# Substitutions in a minibinder against a PadR-family regulator

The target was an Actinomycetes protein containing the N-terminal domain of a PadR transcription regulator. Its binding site was mostly helical, with hydrophobic side chains interspersed with charged and polar ones.

Target sequence: MLALLHERPMHGYEMIQELEQRTGGIWRPSPGSVYPTLQLLEDEGLIVAEESGGRKRFVLTDAGRPEAEAAAQNAPWQEYGAENVSQAQEFRDAAIGIMDALRQVGFNGTSEQRAQALEVLTETRRKLYAILAD

Starting binder, 80 residues: SREGARAALELWAAFFQTFLEVRDAVLEKLARRLEASGGGDEELKKRIRESKAFFKIMVFVFIDQGYDLLAEVERRLRNQ

Co-folded model of the target and the binder:
Amino acid sequence: MLALLHERPMHGYEMIQELEQRTGGIWRPSPGSVYPTLQLLEDEGLIVAEESGGRKRFVLTDAGRPEAEAAAQNAPWQEYGAENVSQAQEFRDAAIGIMDALRQVGFNGTSEQRAQALEVLTETRRKLYAILAD
Amino acid sequence: SREGARAALELWAAFFQTFLEVRDAVLEKLARRLEASGGGDEELKKRIRESKAFFKIMVFVFIDQGYDLLAEVERRLRNQ
Repeated sequence: MLALLHERPMHGYEMIQELEQRTGGIWRPSPGSVYPTLQLLEDEGLIVAEESGGRKRFVLTDAGRPEAEAAAQNAPWQEYGAENVSQAQEFRDAAIGIMDALRQVGFNGTSEQRAQALEVLTETRRKLYAILAD
Repeated sequence: SREGARAALELWAAFFQTFLEVRDAVLEKLARRLEASGGGDEELKKRIRESKAFFKIMVFVFIDQGYDLLAEVERRLRNQ
């Protein structure tokens, strides 16, 4: 988020759109994650909110400018090629699907089912390392 | 329940940790290949940069899902 504010002041909805666009659709933050993050940055004195047309626009402070410059230079979308977007979207969708399944096991599963899910993750790690040895 | 909320968080954390470990293994393997090539393989350098960017983006995806999970936990505990 600081990398975007380095470029120009933005509303929260603009940041969501820019992050989705620049990551090729791989990352679209929810409002539930964006606004708590913006509140933290404001509490740390790195940004301030301005009223603009009945909406809050976020602007860097002097304290926030050096961190935003560093974040802009390290922004991951600068190095990510468009040719890989389809594969990355498939991986993201699989990861989100796994996290959704783990939520269901956690909230609704028995203690035995929860332990089995943890063992599945351990075995998955082992299998992925075996693939990488190739 | 409190047990379910804890379990959901622990399973999410375990998956995130597995992802981070696989990330580190992939990047280490690529770095060793670059060293073996003498460090001048520009295609491999590009692949390493793209992999690092992909992993950074995926870390944001995991964190975003973690925030959504925490919100769900808070709702469930408040309603009990």

All structures and outcomes here were predicted by a model, not observed in experiments.

The binder's first helix lay along the target from Phe91 to Leu132, while its second also reached target Trp27, Pro76 and Tyr80. Each design was made from the best binder so far, called the parent. Substituted residues always belong to the binder.

## Proline in place of Leu11, isoleucine in place of Ala14

Leu11 sat among target Leu102, Val105, Ala117 and Leu118, while Ala14 grazed Leu118 and Leu121. Predicted binding was far looser than the parent's, and the pair was dropped. No reliable complex emerged. Proline may have distorted the helix, though this design could not separate the substitutions.

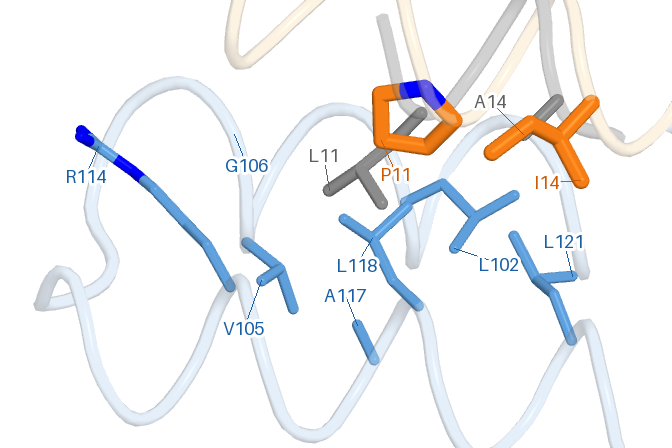
Proline and isoleucine (orange) in place of Leu11 and Ala14 (gray), near target Leu102, Leu118 and Leu121 (blue). Each close-up shows one of several predicted models, with close polar atoms joined by dashes; the discussion ignores those that don't recur across predictions.

## Lysine in place of Arg49, tyrosine in place of Val61

Arg49 formed a salt bridge with target Glu79, and Val61 nestled against Trp27, Arg92 and Ile96. Computed binding fell steeply, so the parent stayed. The binder could not be placed with confidence. Since lysine preserved the charge, crowding by tyrosine seemed the likelier cause.

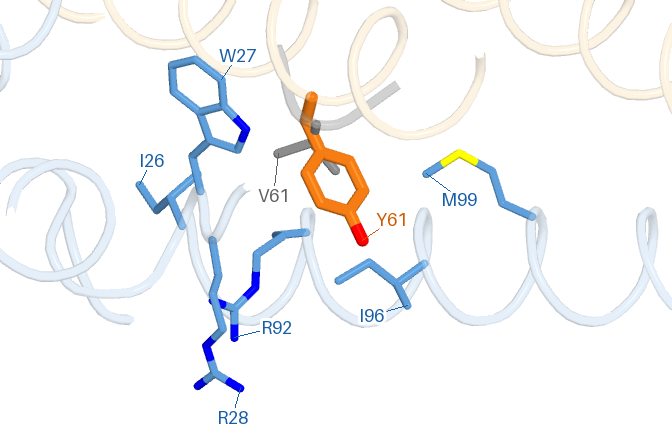
Tyrosine in place of Val61, near target Trp27, Arg92 and Ile96.

## Lysine in place of Ile63

Ile63 had no consistent target contact. The design performed like the parent in prediction and was not kept. Lysine also found no steady partner, probably explaining the tolerance, although binder Val61 and Phe62 gained contacts.

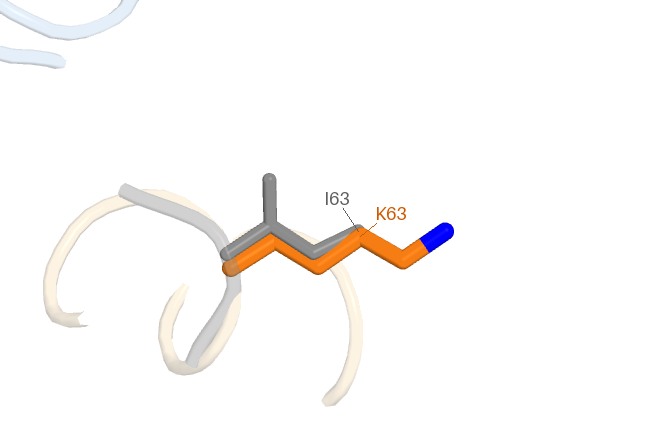
Lysine in place of Ile63, with no target residue close enough to show.

## Tryptophan in place of Phe15, tyrosine in place of Lys56

Phe15 lay among target Ala95, Ile98, Met99, Leu102 and Leu121. Lys56 touched target Pro76 and hydrogen-bonded to the Asn74 backbone. With these substitutions, modelled binding appeared diminished, and both were discarded. Tryptophan kept its neighbours and added a hydrogen bond to the Ala95 backbone, while tyrosine lost the Asn74 bond. Either added ring may have fitted poorly.

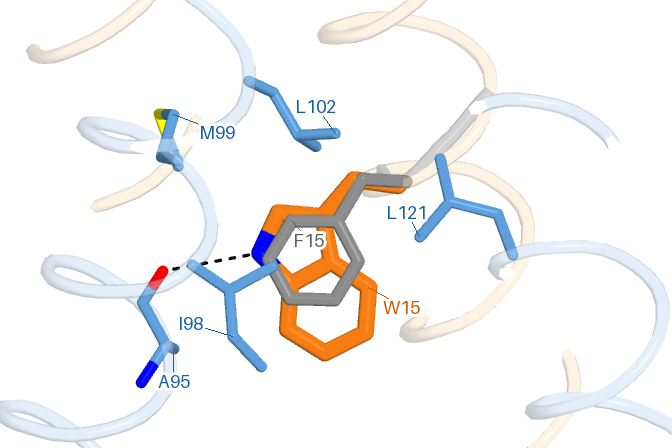
Tryptophan in place of Phe15, near target Ala95, Met99 and Leu102.

## Glutamate in place of Met58, tyrosine in place of Phe60

Met58 rested on target Phe91 and Arg92, and Phe60 on Trp27 and Pro76. The pair hurt predicted binding and was dropped. Glutamate retained only Phe91, and tyrosine only Trp27. Thinner packing, or the cost of removing water from a charged group, could have been responsible.

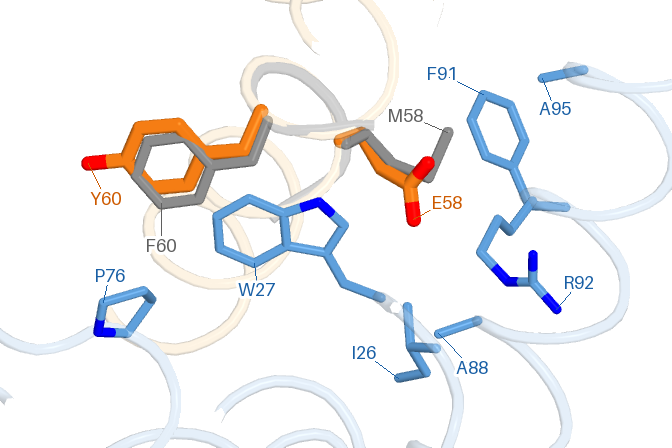
Glutamate and tyrosine in place of Met58 and Phe60, near target Trp27, Pro76, Phe91 and Arg92.

## Glycine in place of Phe60

Phe60 leaned against target Trp27 and Pro76. Carrying glycine, the design was predicted to bind better and became the parent. Glycine scarcely reached Trp27, while elsewhere binder Glu72 gained a salt bridge with target Arg103. Local contacts did not explain the gain; perhaps removing the ring let the helix settle differently.

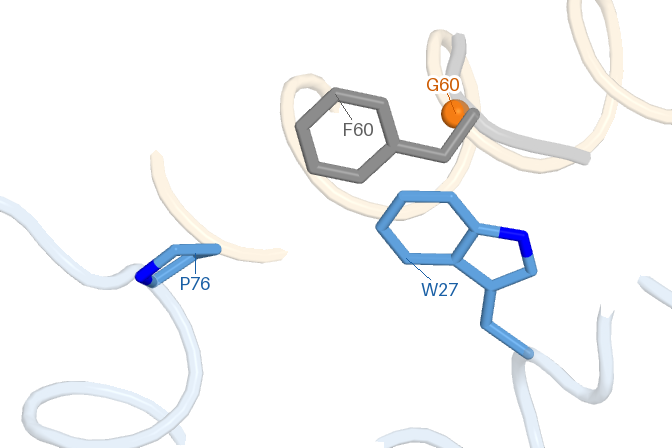
Glycine in place of Phe60, near target Trp27 and Pro76.

## Glutamine in place of Lys56

In this parent, Lys56 touched only target Pro76. Expected binding was on par with the parent, which stayed. Glutamine kept that contact, suggesting the charge was dispensable. The bridge from binder Glu72 to target Arg103 vanished without evident cost.

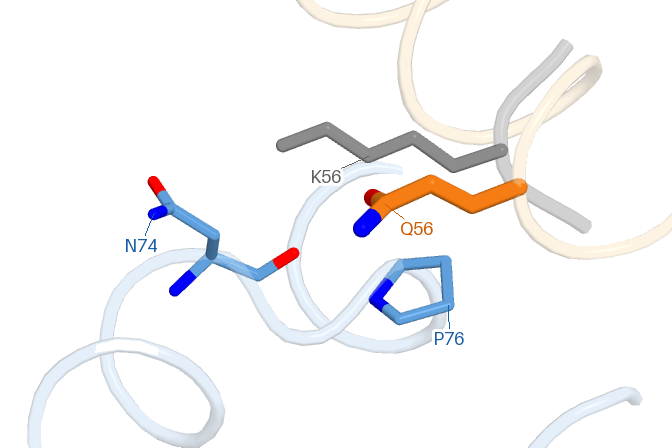
Glutamine in place of Lys56, near target Asn74 and Pro76.

## Tryptophan in place of both Leu11 and Met58

Leu11 occupied the patch around target Leu102 and Val105, and Met58 met Phe91 and Arg92. Predicted binding moved sharply downward, and neither substitution was kept. No dependable arrangement was found. One or both bulky rings may have been too large for the available space.

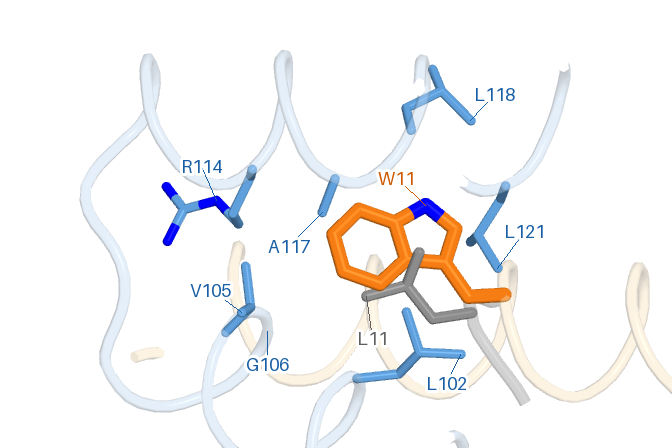
Tryptophan in place of Leu11, near target Leu102, Val105, Ala117 and Leu118.

## Tyrosine in place of Gln65, histidine in place of Tyr67

Gln65 touched target Ile96 and Met99 and hydrogen-bonded to Arg103. Tyr67 lay against target Ser33 and Pro36. The design outperformed the parent in prediction, and both substitutions were carried forward.

The new tyrosine packed against target Met99 and Asp100, hydrogen-bonding to both backbones and to the Asp100 side chain. Histidine kept only Ser33. A ring tipped with a hydroxyl plausibly suited the partly greasy, partly polar surface, though neither substitution was tested alone.

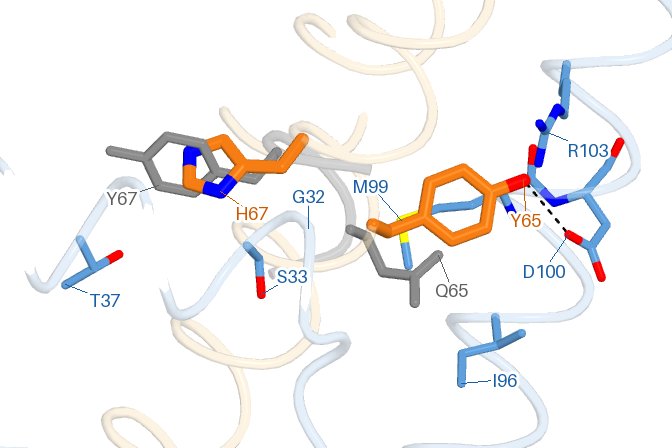
Tyrosine and histidine in place of Gln65 and Tyr67, near target Ser33, Met99 and Asp100.

## Valine in place of Thr18, glycine in place of Ala25

Thr18 contacted target Arg125, and Ala25 contacted target Tyr129. Modelled binding appeared unaffected, so the parent remained. Valine kept Arg125, glycine lost Tyr129, and binder Tyr65 gained a hydrogen bond to target Arg103. The effects may have been small or may have cancelled.

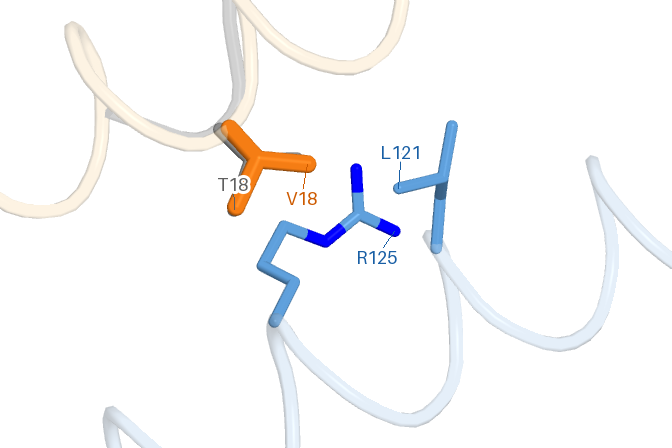
Valine in place of Thr18, near target Leu121 and Arg125.

## Isoleucine in place of Thr18, serine in place of Asp64

Thr18 touched target Arg125, while Asp64 lay against target Pro29 and Ser33 and hydrogen-bonded to Ser30 and Ser33. The pair helped computed binding, making this the new parent.

Isoleucine reached target Leu121 as well as Arg125. Serine kept Pro29 and hydrogen-bonded to target Trp27, while binder Glu21 and Ala25 lost contact with target Tyr129. Longer hydrophobic reach, an uncharged partner for the target loop, or both could have helped.

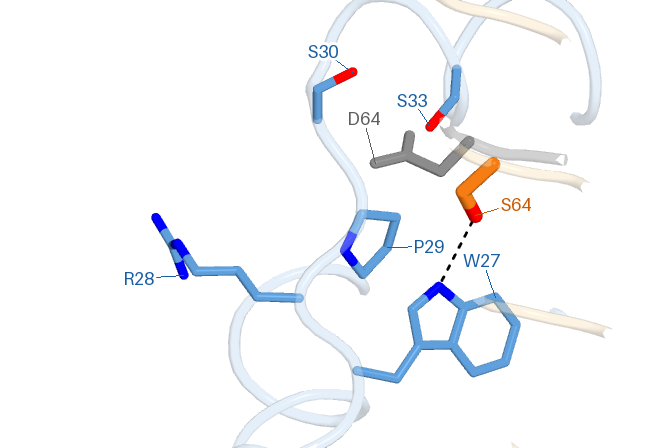
Serine in place of Asp64, near target Trp27, Pro29, Ser30 and Ser33.

## Isoleucine in place of Ala14

Ala14 only brushed target Leu118 and Leu121. Carrying isoleucine, the design was predicted to bind like the parent and was set aside. Isoleucine packed against Leu121, but binder Leu11 lost target Val105 and Leu118. This tolerance, though in a different parent, pointed to proline as the cause of the earlier collapse.

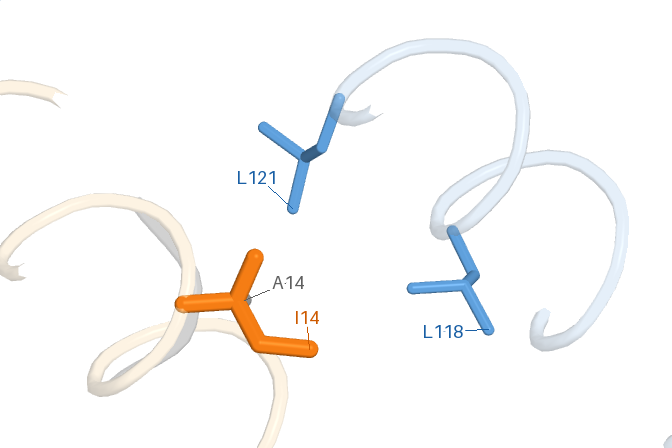
Isoleucine in place of Ala14, near target Leu118 and Leu121.

## Glutamine in place of Lys56, alanine in place of His67

Lys56 rested on target Pro76, and His67 on target Ser33. Predicted affinity was about level with the parent, which was retained. Both contacts survived, suggesting that neither needed its particular side chain.

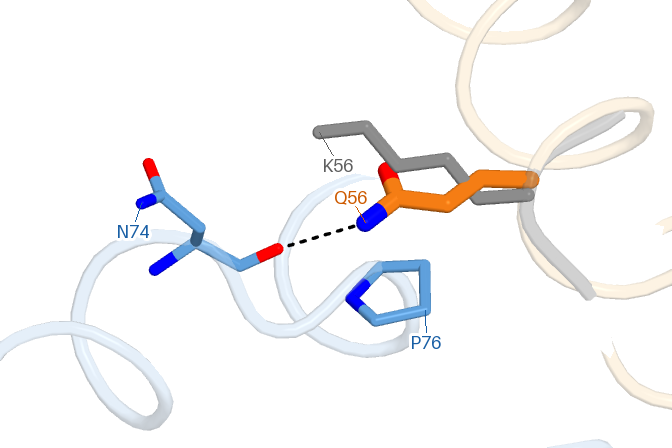
Glutamine in place of Lys56, beside target Asn74 and Pro76.

## Glutamate in place of Ala14

Ala14 sat just within reach of target Leu118 and Leu121. Computed binding moved in neither direction, and alanine stayed. Glutamate packed against both leucines and formed a salt bridge with target Arg125. The cost of shedding water may have offset those contacts.

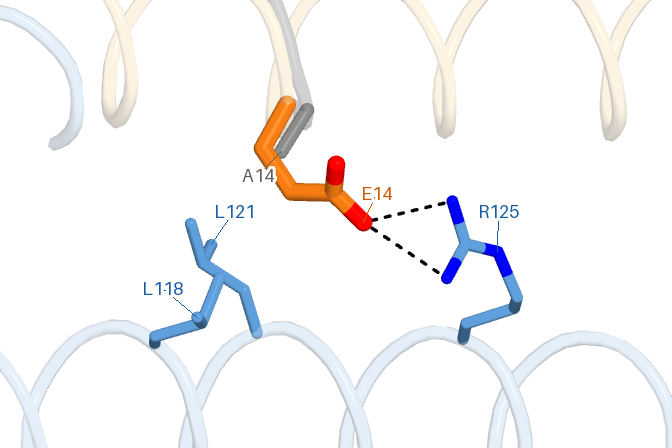
Glutamate in place of Ala14, near target Leu118, Leu121 and Arg125.

## Tryptophan in place of Met58

Met58 lay against target Phe91 and Arg92. The design underperformed the parent in prediction and was dropped. Tryptophan added target Ile26 and Ala95, but binder Phe15 lost Ala95, Phe19 lost Phe91, and Lys46 lost its salt bridge to target Glu83. The ring probably made room at the expense of other contacts.

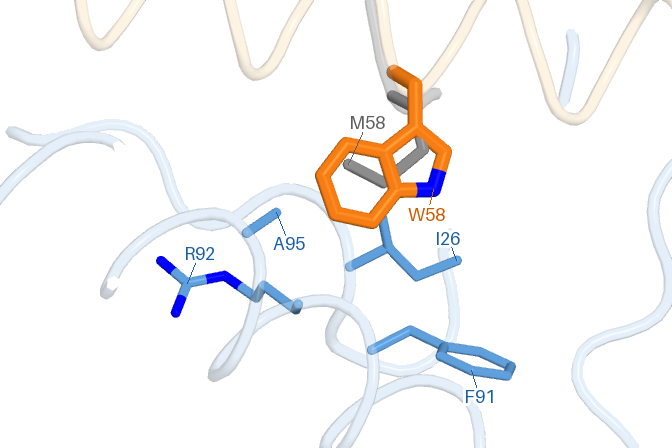
Tryptophan in place of Met58, near target Ile26, Phe91, Arg92 and Ala95.

## Lysine in place of Phe54

Phe54 touched target Tyr80, Ala88 and Phe91. With lysine present, predicted binding appeared unchanged, and the parent stood. Lysine kept Tyr80 and hydrogen-bonded to target Asn84, perhaps compensating for the lost hydrophobic packing.

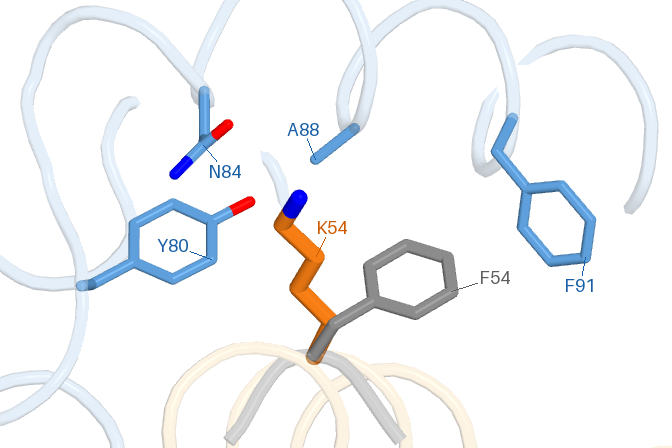
Lysine in place of Phe54, near target Tyr80, Asn84, Ala88 and Phe91.

## The resulting binder

The best design carried Ile18, Gly60, Ser64, Tyr65 and His67. It was predicted to bind far better than the starting binder, with a confidently modelled interface.

Final sequence: SREGARAALELWAAFFQIFLEVRDAVLEKLARRLEASGGGDEELKKRIRESKAFFKIMVGVFISYGHDLLAEVERRLRNQ

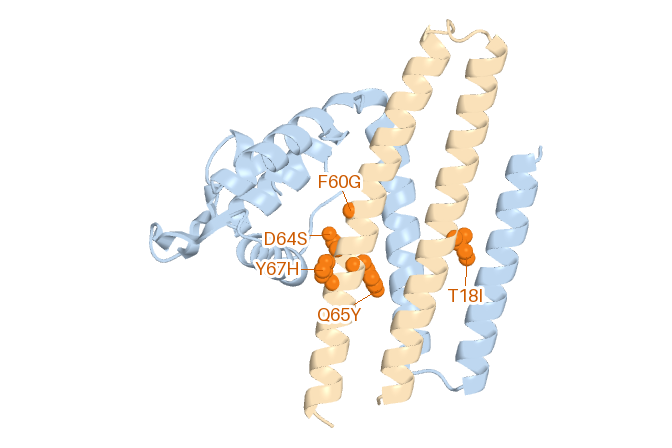
The final complex, with the target pale blue, the binder pale orange and the substituted side chains as orange spheres.

## What this target wanted

The predictions favored a hydrophobic core of binder Leu11 and Phe15 around target Leu102, and binder Met58 and Val61 around target Arg92. Every design that altered these positions fared worse, although only tryptophan in place of Met58 was tested alone. Extra bulk in this core, proline at 11 and a charge at 58 therefore looked best avoided.

Gains came around that core. The predictions favored glycine over an aromatic ring at binder position 60. As parts of pairs, they also favored isoleucine at 18 reaching target Leu121, a small neutral hydrogen-bonding residue at 64 beside target Trp27, and tyrosine at 65 against target Met99 and Asp100. Binder positions 14, 54, 56, 63 and 67 tolerated different side chains, and extra contacts alone did not ensure better predicted binding.